Reading a nanobody interface on a small sigma factor domain, one substitution at a time

The target is a sigma factor from Gammaproteobacteria, possibly a single domain of it; sigma factors guide RNA polymerase to promoters. The binder is a nanobody. Everything below, structures and outcomes alike, was computed by a prediction model rather than measured, and real binding may differ.

Target sequence: MVLELLEDIARLLEGLKPEVRKVFLMVQCDWLTYKLITKQMGISLRSVERYVAEALYYCSVLRYGANE

Starting design: DVQLVESGGGLVQAGGSLRVSCAASGRTSSLLASGWFRQAPGKEREFVAAINLISGNTYYADSVKGRFTISRDSAKNTVYLQMNSLKPEDTAVYYCAAARFLSRDYASRPSQYDYWGQGTQVTVSS

Predicted structure:
């Protein structure tokens, strides 16, 4: 169950830019706060929000939107 | 395409314990997080706890920290809320919720959850 989820996420993430992928993994898998991510990556809160939105859109089109 | 069913609610004395369960069925592999909310009569729905289904990380409302524990059994597609040291103010309908994606920053917001159960009543007598 958990391993299957990780494999599915890994496949979805292959199509994302590295910085977008990294932020998405920090948010969704590690459950880091946006504030901590801004500090760890040296990027603005707006950038974190933008990367998350980009990743969610990408995943919804490829994984959930197409399969619903 | 995901159904959530709560169980385990009931009447319990103050200071007592109760465990409520949330069984998920359908396309459960799409779910990355689950949580519990509650609603007392005349009040707004209130966040209780959330769990990340990938990492097992948890997040609790301040009002329940140290008393409630959210957990999961992945083999059964079931999430639990163990409620200890119950108080009359914990009386509410408890709702299970699940999300395809959830950030920690927004885990307390009902609008961030995609699927909801029907609720189970918990009543704590004084």
């Amino acid at each position: 169950m958990v391993l299957e989820l990780l494999e599915d996420i890994a496949r979805l993430l292959e199509g994302l830019k590295p910085e977008v992928r990294k932020v998405f993994l920090m948010v969704q898998c590690d459950w880091l706060t946006y504030k901590l991510i801004t500090k760890q990556m040296g990027i603005s809160l707006r950038s974190v929000e933008r990367y998350v939105a980009e990743a969610l859109y990408y995943c919804s089109v490829l994984r959930y939107g197409a399969n619903e | 395409d995901v159904q959530l069913v709560e169980s385990g609610g009931g009447l319990v004395q103050a200071g007592g314990s109760l465990r409520v369960s949330c069984a998920a069925s359908g396309r459960t592999s799409s779910l990355l997080a689950s949580g519990w909310f509650r609603q007392a009569p005349g009040k707004e729905r209130e966040f209780v706890a959330a769990i990340n289904l990938i990492s097992g990380n948890t997040y609790y409302a301040d009002s329940v920290k140290g008393r409630f524990t959210i957990s999961r059994d992945s083999a059964k597609n079931t999430v639990y809320l163990q409620m200890n040291s119950l108080k009359p103010e914990d009386t509410a309908v408890y709702y299970c919720a699940a999300a395809r994606f959830l950030s920690r920053d927004y885990a307390s917001r009902p609008s961030q959850y995609d699927y909801w159960g029907q609720g189970t009543q918990v009543t704590v007598s004084s």

Residues are numbered sequentially along each chain, so the nanobody numbers do not follow an antibody scheme.

The starting nanobody sits on the target with all three of its variable loops. In the third loop, binder Phe101 rests among target Phe24, Gln28, Leu56 and Cys59, a mostly nonpolar patch. Next to it, Leu102 lies against target Trp31 and makes backbone hydrogen bonds to Gln28 and Trp31. Asp105 hydrogen-bonds to the backbone of target Tyr34, and Tyr106 lies against the same tyrosine. In the second loop, the side chains of Asn52, Ser55 and Asn57 hydrogen-bond to the target backbone at Gln28, Cys29 and Asp30 respectively, while Ile54 touches Leu6 and Cys29. The first loop adds Leu32 against target Leu5.

1. Trial 1 combined leucine 31 to arginine, serine 55 to arginine, phenylalanine 101 to leucine and leucine 102 to phenylalanine. Computed binding went down, and the starting design stayed the incumbent. Arg55 kept the bond to the backbone of target Cys29 and added a salt bridge with Asp30. Leu101, however, no longer touched target Phe24, and Phe102 kept its backbone bond to Gln28 but not the one to Trp31. Leucine is smaller than phenylalanine and not aromatic, which may be why it filled the patch less well.

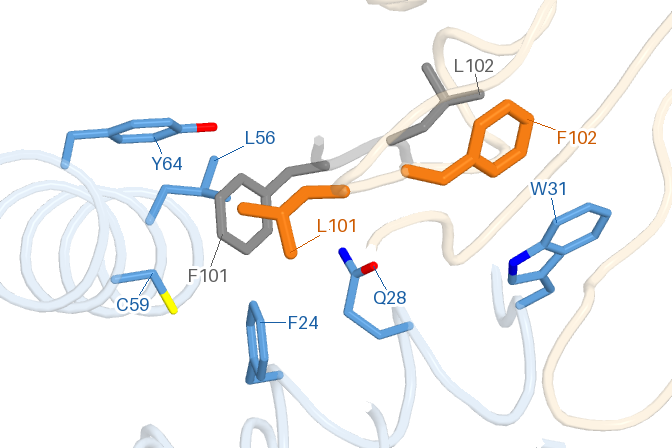
Phenylalanine 101 to leucine and leucine 102 to phenylalanine, with the old side chains in gray, the new ones in orange and target residues Phe24, Gln28, Trp31, Leu56, Cys59 and Tyr64 in blue. Each close-up shows one of several predicted models, with close polar atoms joined by dashes; the text counts only contacts that most of the models share.

2. Trial 2 brought alanine 50 to leucine, serine 55 to phenylalanine and phenylalanine 101 to valine. The modelled interaction got much weaker, with no trustworthy placement of the binder, so the incumbent was kept. In the incumbent, Ser55 bonded to the backbone of target Cys29 and Phe101 filled the patch around Phe24 and Leu56. Phenylalanine at 55 cannot make a side-chain hydrogen bond, and valine at 101 is much smaller than what it replaced. Either could plausibly have hurt, but the trial does not separate them.

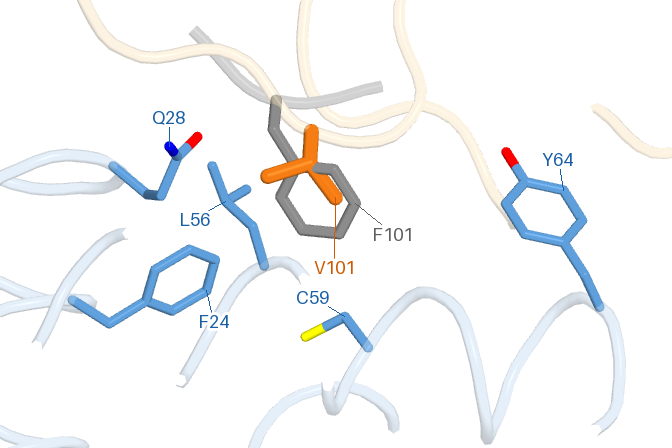
Phenylalanine 101 to valine, near target residues Phe24, Gln28, Leu56, Cys59 and Tyr64.

3. In trial 3 the substitutions were asparagine 52 to serine, asparagine 57 to serine and leucine 102 to phenylalanine. Predicted binding fell, and the incumbent did not change. Ser52 still touched target Trp31 but lost the bond to the backbone of Gln28; Ser57 lost its bond to the backbone of Asp30 and touched Trp31 instead. Phe102 again kept only one of its two backbone bonds. Serine is shorter than asparagine, so a lack of reach probably explains the two lost side-chain bonds.

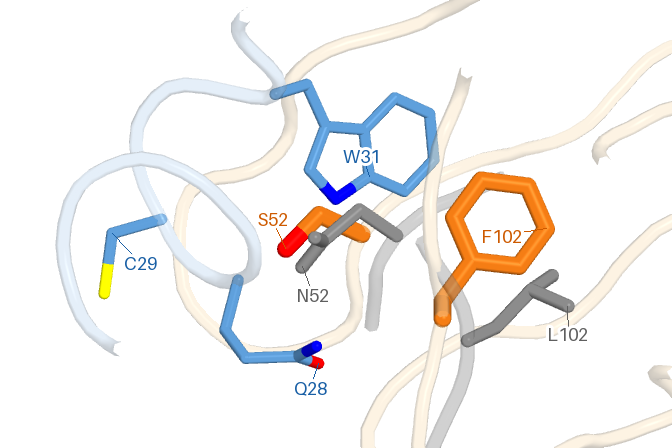
Asparagine 52 to serine and leucine 102 to phenylalanine, with target residues Gln28, Cys29 and Trp31.

4. Trial 4 put together leucine 31 to methionine, asparagine 52 to tyrosine, threonine 58 to tryptophan and aspartate 105 to isoleucine. Computed binding dropped heavily, no reliable docking was found, and the incumbent stood. Asn52 had been bonded to the backbone of target Gln28, and Asp105 to that of Tyr34. Isoleucine has no polar side-chain group with which to replace the second bond, a likely part of the loss, though two bulky aromatics arrived in the second loop at the same time.

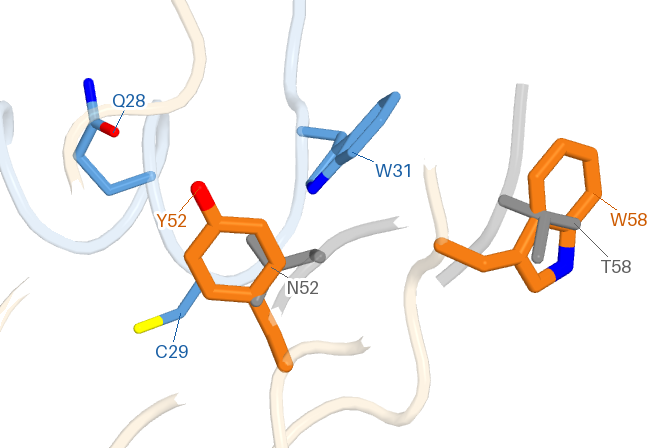
Asparagine 52 to tyrosine and threonine 58 to tryptophan, beside target residues Gln28, Cys29 and Trp31.

5. Trial 5 paired arginine 100 to threonine with leucine 102 to phenylalanine. The modelled interaction became far weaker, without a dependable pose, and the incumbent remained. Arg100 had only grazed target Tyr64, while Leu102 held Trp31 and two backbone bonds. Phenylalanine at 102 had still docked in trials 1 and 3, so it does not account for this collapse by itself, and the old contacts do not show what does.

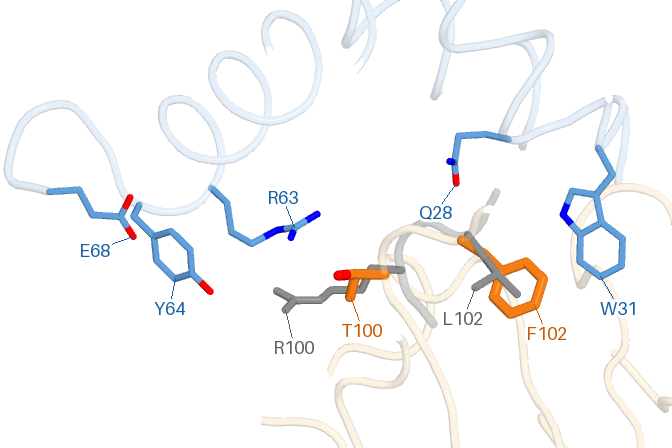
Arginine 100 to threonine and leucine 102 to phenylalanine, with target residues Gln28, Trp31, Arg63, Tyr64 and Glu68.

6. Trial 6 carried serine 30 to arginine, leucine 31 to serine and tyrosine 106 to leucine. Computed binding went up, and this variant became the incumbent. Ser30 had touched nothing steadily; Arg30 formed a salt bridge with target Asp8 and a backbone bond to Tyr64, despite lying near the like-charged Arg11. Leu106 lost the contact with target Tyr34, and Ser31 was as marginal as Leu31 before it. Phe101 also reached target Leu12. The new pairing of opposite charges is a reasonable explanation, but the three substitutions were not tested apart.

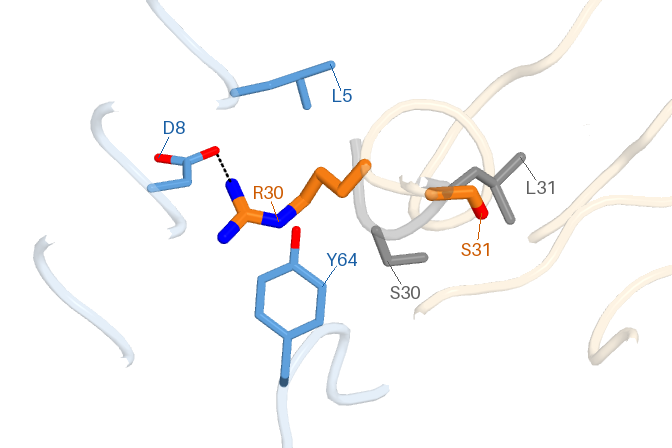
Serine 30 to arginine and leucine 31 to serine, shown with target residues Leu5, Asp8 and Tyr64.

7. Trial 7 tested arginine 100 to asparagine, phenylalanine 101 to tyrosine and leucine 102 to isoleucine. Predicted binding was far worse, the binder had no settled position, and the incumbent held. Phe101 had by now gathered target Leu12, Phe24, Gln28, Leu56, Cys59 and Tyr64 around it. Tyrosine keeps the aromatic ring but brings a polar hydroxyl into these largely nonpolar surroundings, which may have been costly.

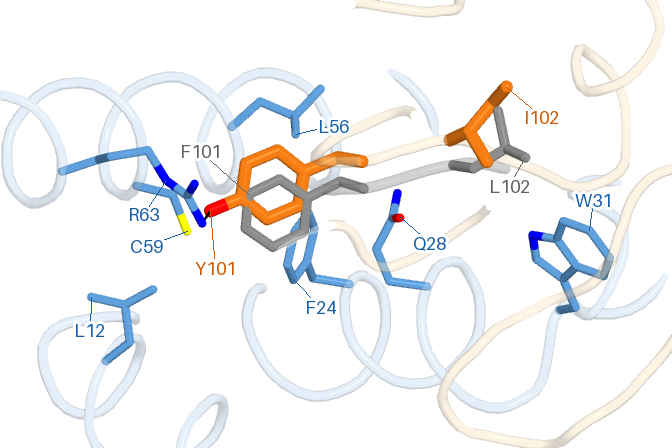
Phenylalanine 101 to tyrosine and leucine 102 to isoleucine, around target residues Leu12, Phe24, Gln28, Trp31, Leu56, Cys59 and Arg63.

8. Trial 8 joined arginine 30 to lysine, asparagine 52 to arginine, asparagine 57 to aspartate and serine 103 to lysine. The modelled interaction weakened greatly and gave no convincing pose; the incumbent was retained. Before the change, Asn52 and Asn57 bonded to the target backbone at Gln28 and Asp30, and Ser103 touched Tyr34. Aspartate at 57 puts a negative charge near target Asp30, also negative, so repulsion is one plausible contributor among four changes.

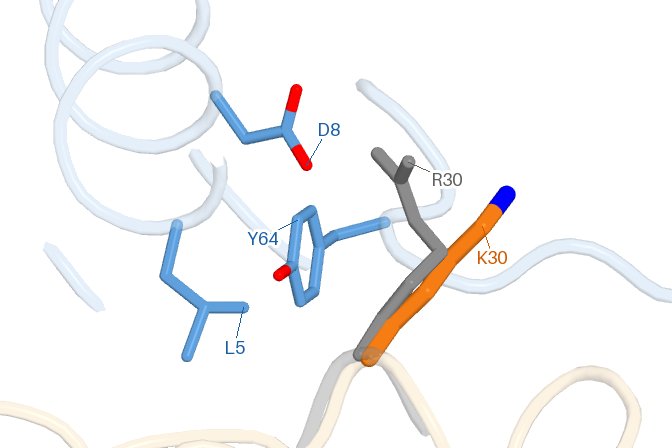
Arginine 30 to lysine, with the variant laid onto the earlier design's pose, near target residues Leu5, Asp8 and Tyr64.

9. Trial 9 made serine 29 to arginine, threonine 58 to lysine and aspartate 105 to serine. Computed binding declined, leaving the incumbent in place. Arg29 found no steady partner, and Lys58 only skimmed target Trp31, as Thr58 had. Ser105 lost everything Asp105 had held: Thr33, Tyr34 and the bond to the Tyr34 backbone. Serine is shorter and uncharged, which probably explains that loss. Smaller contacts from Ile54, Phe101 and Ser103 went too.

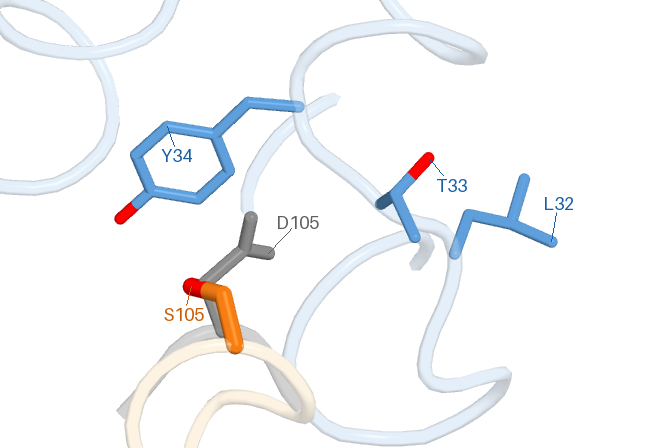
Aspartate 105 to serine, with target residues Leu32, Thr33 and Tyr34.

10. Trial 10 introduced three threonines: serine 31 to threonine, alanine 33 to threonine and asparagine 52 to threonine. Predicted binding fell a long way, no pose could be trusted, and the incumbent was unchanged. Residues 31 and 33 had made only marginal contact, with target Leu5 and Trp31. Asn52 had the real work, bonding to the Gln28 backbone and lying against Trp31. Threonine is shorter than asparagine and may not reach that bond, although the other two changes could also matter.

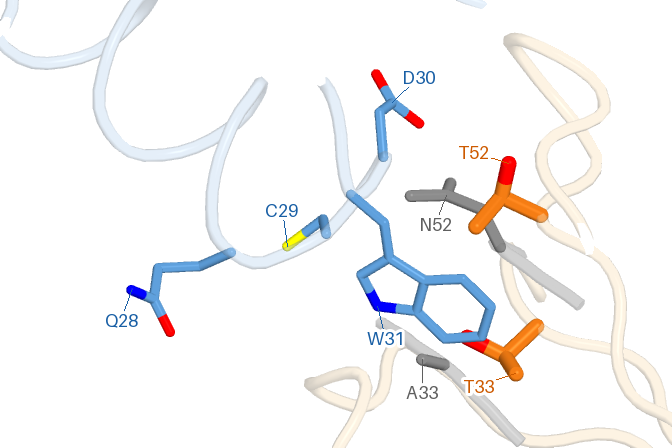
Asparagine 52 to threonine and alanine 33 to threonine, close to target residues Gln28, Cys29, Asp30 and Trp31.

11. Trial 11 took arginine 27 to lysine, asparagine 52 to serine, asparagine 57 to threonine and leucine 102 to glutamate. The modelled interaction got drastically weaker, with the binder's placement unresolved, and the incumbent survived. Leu102 had been lying against target Trp31. Glutamate sets a charge against that large aromatic surface, a likely penalty, while the substitutions at 52 and 57 put two side-chain bonds to the target backbone at risk.

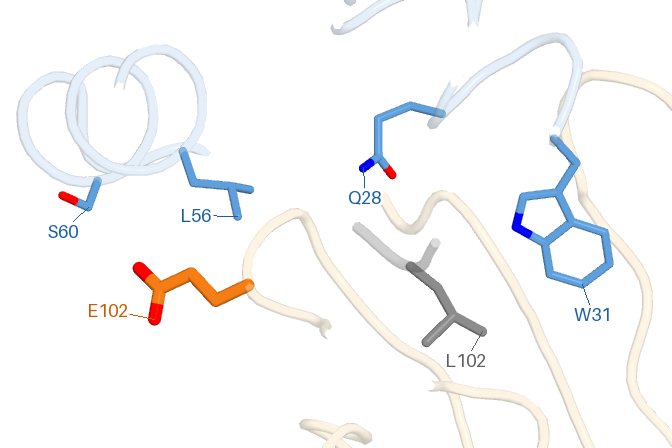
Leucine 102 to glutamate, with the variant laid onto the earlier design's pose, beside target residues Gln28, Trp31, Leu56 and Ser60.

12. Trial 12 was arginine 30 to lysine with asparagine 52 to lysine. Computed binding went down, so the incumbent carried on. Lys30 preserved the salt bridge with target Asp8 and the backbone bond to Tyr64, as its matching charge would allow. Lys52 kept the bond to the Gln28 backbone and added one to the Gln28 side chain. Against this, Ile54 lost Ile9 and Cys29, and Phe101 lost Leu12. The contacts do not clearly explain the decline.

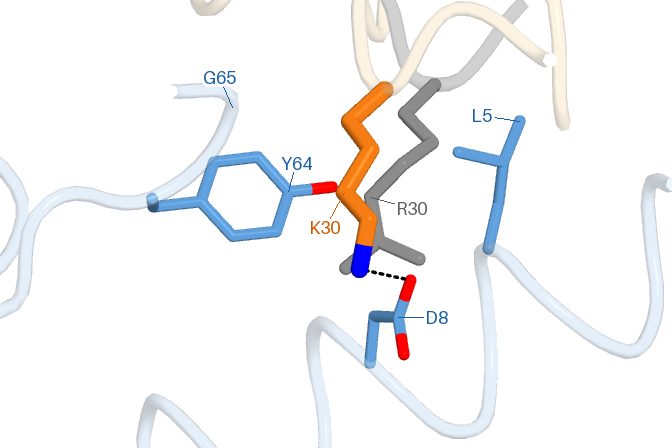
Arginine 30 to lysine, with target residues Leu5, Asp8, Tyr64 and Gly65.

13. Trial 13 comprised threonine 58 to serine, leucine 102 to isoleucine and serine 103 to alanine. The modelled interaction weakened, and the incumbent stayed put. All three new residues kept the contacts of the old ones, including both backbone bonds at 102. The visible losses were elsewhere: Ile54 from target Ile9, and Phe101 from Leu12. Those are modest, and the cause remains unclear.

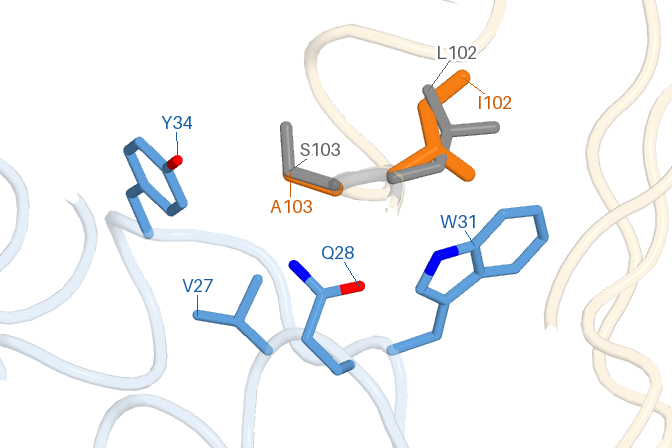
Leucine 102 to isoleucine and serine 103 to alanine, near target residues Val27, Gln28, Trp31 and Tyr34.

14. Trial 14 coupled arginine 100 to valine with phenylalanine 101 to tryptophan. Computed binding rose, and the variant took over as the incumbent. Val100 lay against target Tyr64 and Gly65, where Arg100 had barely made contact. Trp101 kept every neighbor of Phe101 and added Ile9. Tryptophan's larger aromatic surface suits this mostly nonpolar patch, a probable reason for the gain, though valine may share in it. The improvement came despite the loss of Arg30's backbone bond to Tyr64 and of two Ile54 contacts.

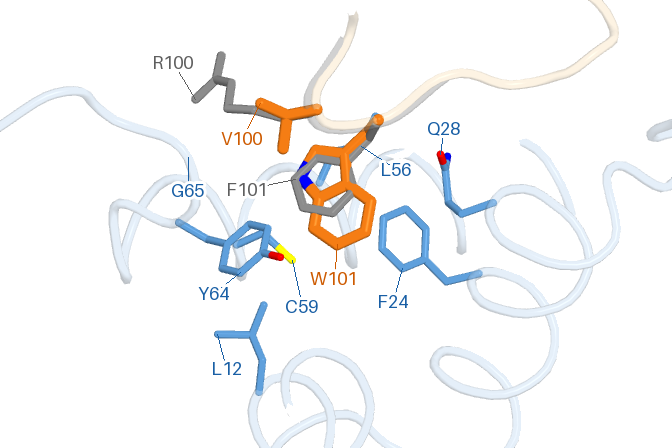
Phenylalanine 101 to tryptophan and arginine 100 to valine, among target residues Leu12, Phe24, Gln28, Leu56, Cys59, Tyr64 and Gly65.

15. Trial 15 grouped alanine 33 to glycine, asparagine 52 to glutamine, asparagine 57 to serine and leucine 102 to phenylalanine. Predicted binding collapsed, no firm pose emerged, and the incumbent was kept. Asn57 had been bonded to the backbone of target Asp30 and lay against Trp31. The shorter serine had already lost that bond in trial 3, so it may have done so again; the share of the other three changes is unknown.

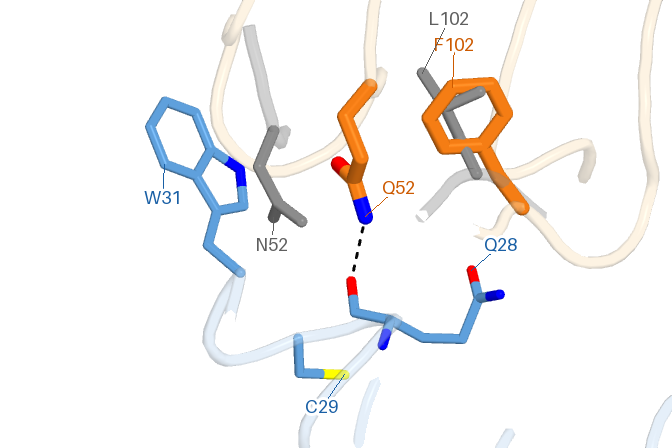
Asparagine 52 to glutamine and leucine 102 to phenylalanine, with target residues Gln28, Cys29 and Trp31.

16. Trial 16 set arginine 27 to isoleucine alongside isoleucine 51 to proline. The modelled interaction was much weaker and the docking unreliable, so the incumbent persisted. Arg27 had been lying against target Glu68, its opposite in charge; isoleucine cannot offer that attraction. Ile51 only brushed Trp31, but proline restricts the backbone, so the blame cannot be assigned to one change.

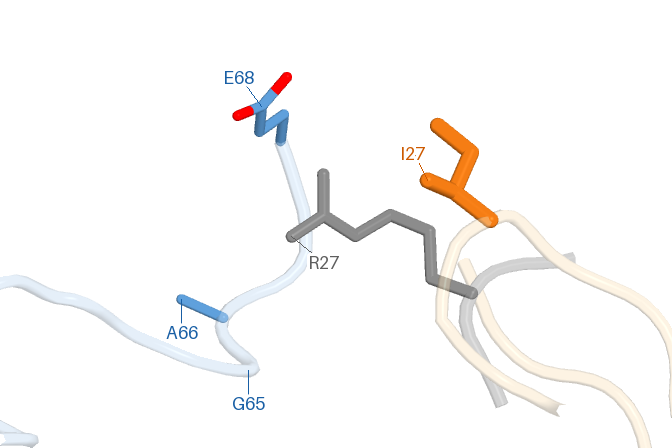
Arginine 27 to isoleucine, with the variant laid onto the earlier design's pose, near target residues Gly65, Ala66 and Glu68.

17. Trial 17 applied serine 31 to leucine, serine 34 to methionine, alanine 50 to proline and leucine 106 to tyrosine. Computed binding went up, and this variant became the incumbent. Pro50 lay against target Trp31, which Ala50 had scarcely met, and Tyr106 regained Tyr34. Leu31 stayed marginal, and Met34 touched nothing on the target. Val100 and Asp114 both gained Ala66. Proline's extra nonpolar surface beside Trp31 may have helped, but the four changes were never separated.

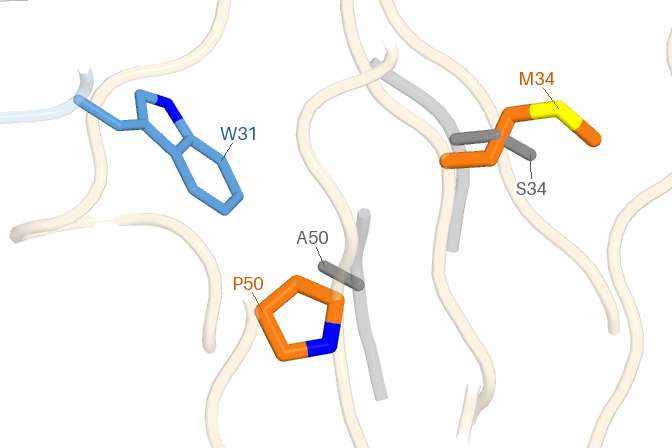
Alanine 50 to proline and serine 34 to methionine, with target residue Trp31.

The variant from trial 17 is the overall best, and its predicted binding is far better than that of the starting design. It differs from the start at five positions: Arg30, Met34, Pro50, Val100 and Trp101. Positions 31 and 106 changed along the way and returned to their original residues.

Final design: DVQLVESGGGLVQAGGSLRVSCAASGRTSRLLAMGWFRQAPGKEREFVAPINLISGNTYYADSVKGRFTISRDSAKNTVYLQMNSLKPEDTAVYYCAAAVWLSRDYASRPSQYDYWGQGTQVTVSS

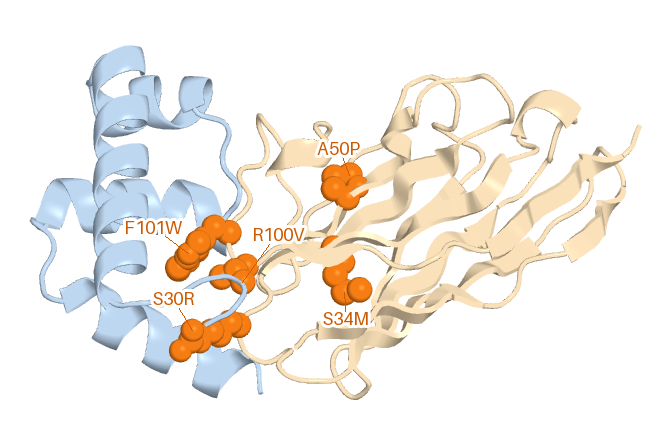
The whole final complex, with the target in pale blue, the binder in pale orange and the side chains that differ from the start as orange spheres.

What does this target want from a binder? The predictions favor a large, nonpolar aromatic at binder position 101, set among target Leu12, Phe24, Leu56, Cys59 and Tyr64. Tryptophan came with a gain, while leucine, valine and tyrosine all came with losses, always in company. At 102 they favor leucine against Trp31: phenylalanine, isoleucine and glutamate each appeared only in weaker variants. Valine at 100, against Tyr64, Gly65 and Ala66, arrived with the same gain as Trp101, whereas threonine and asparagine there did not help.

In the second loop, keep asparagine at 52 and 57 and serine at 55, whose side chains bond to the target backbone at Gln28, Asp30 and Cys29. No replacement at these positions was part of an improvement, even when, as with Lys52 or Arg55, the bond survived. Proline at 50 looks favorable beside Trp31.

Aspartate at 105 is worth keeping for its bond to the Tyr34 backbone. A positive charge at 30 suits target Asp8, with arginine the version carried forward, and arginine at 27 suits Glu68. Positions 31 and 106 look more forgiving, since improvements came with different residues at each.

What the predictions advise against is shortening the side chains that bond to the target backbone, placing a negative charge near Trp31 or Asp30, and shrinking the aromatic at 101. Because every trial combined substitutions, these are leanings for each position, not isolated effects.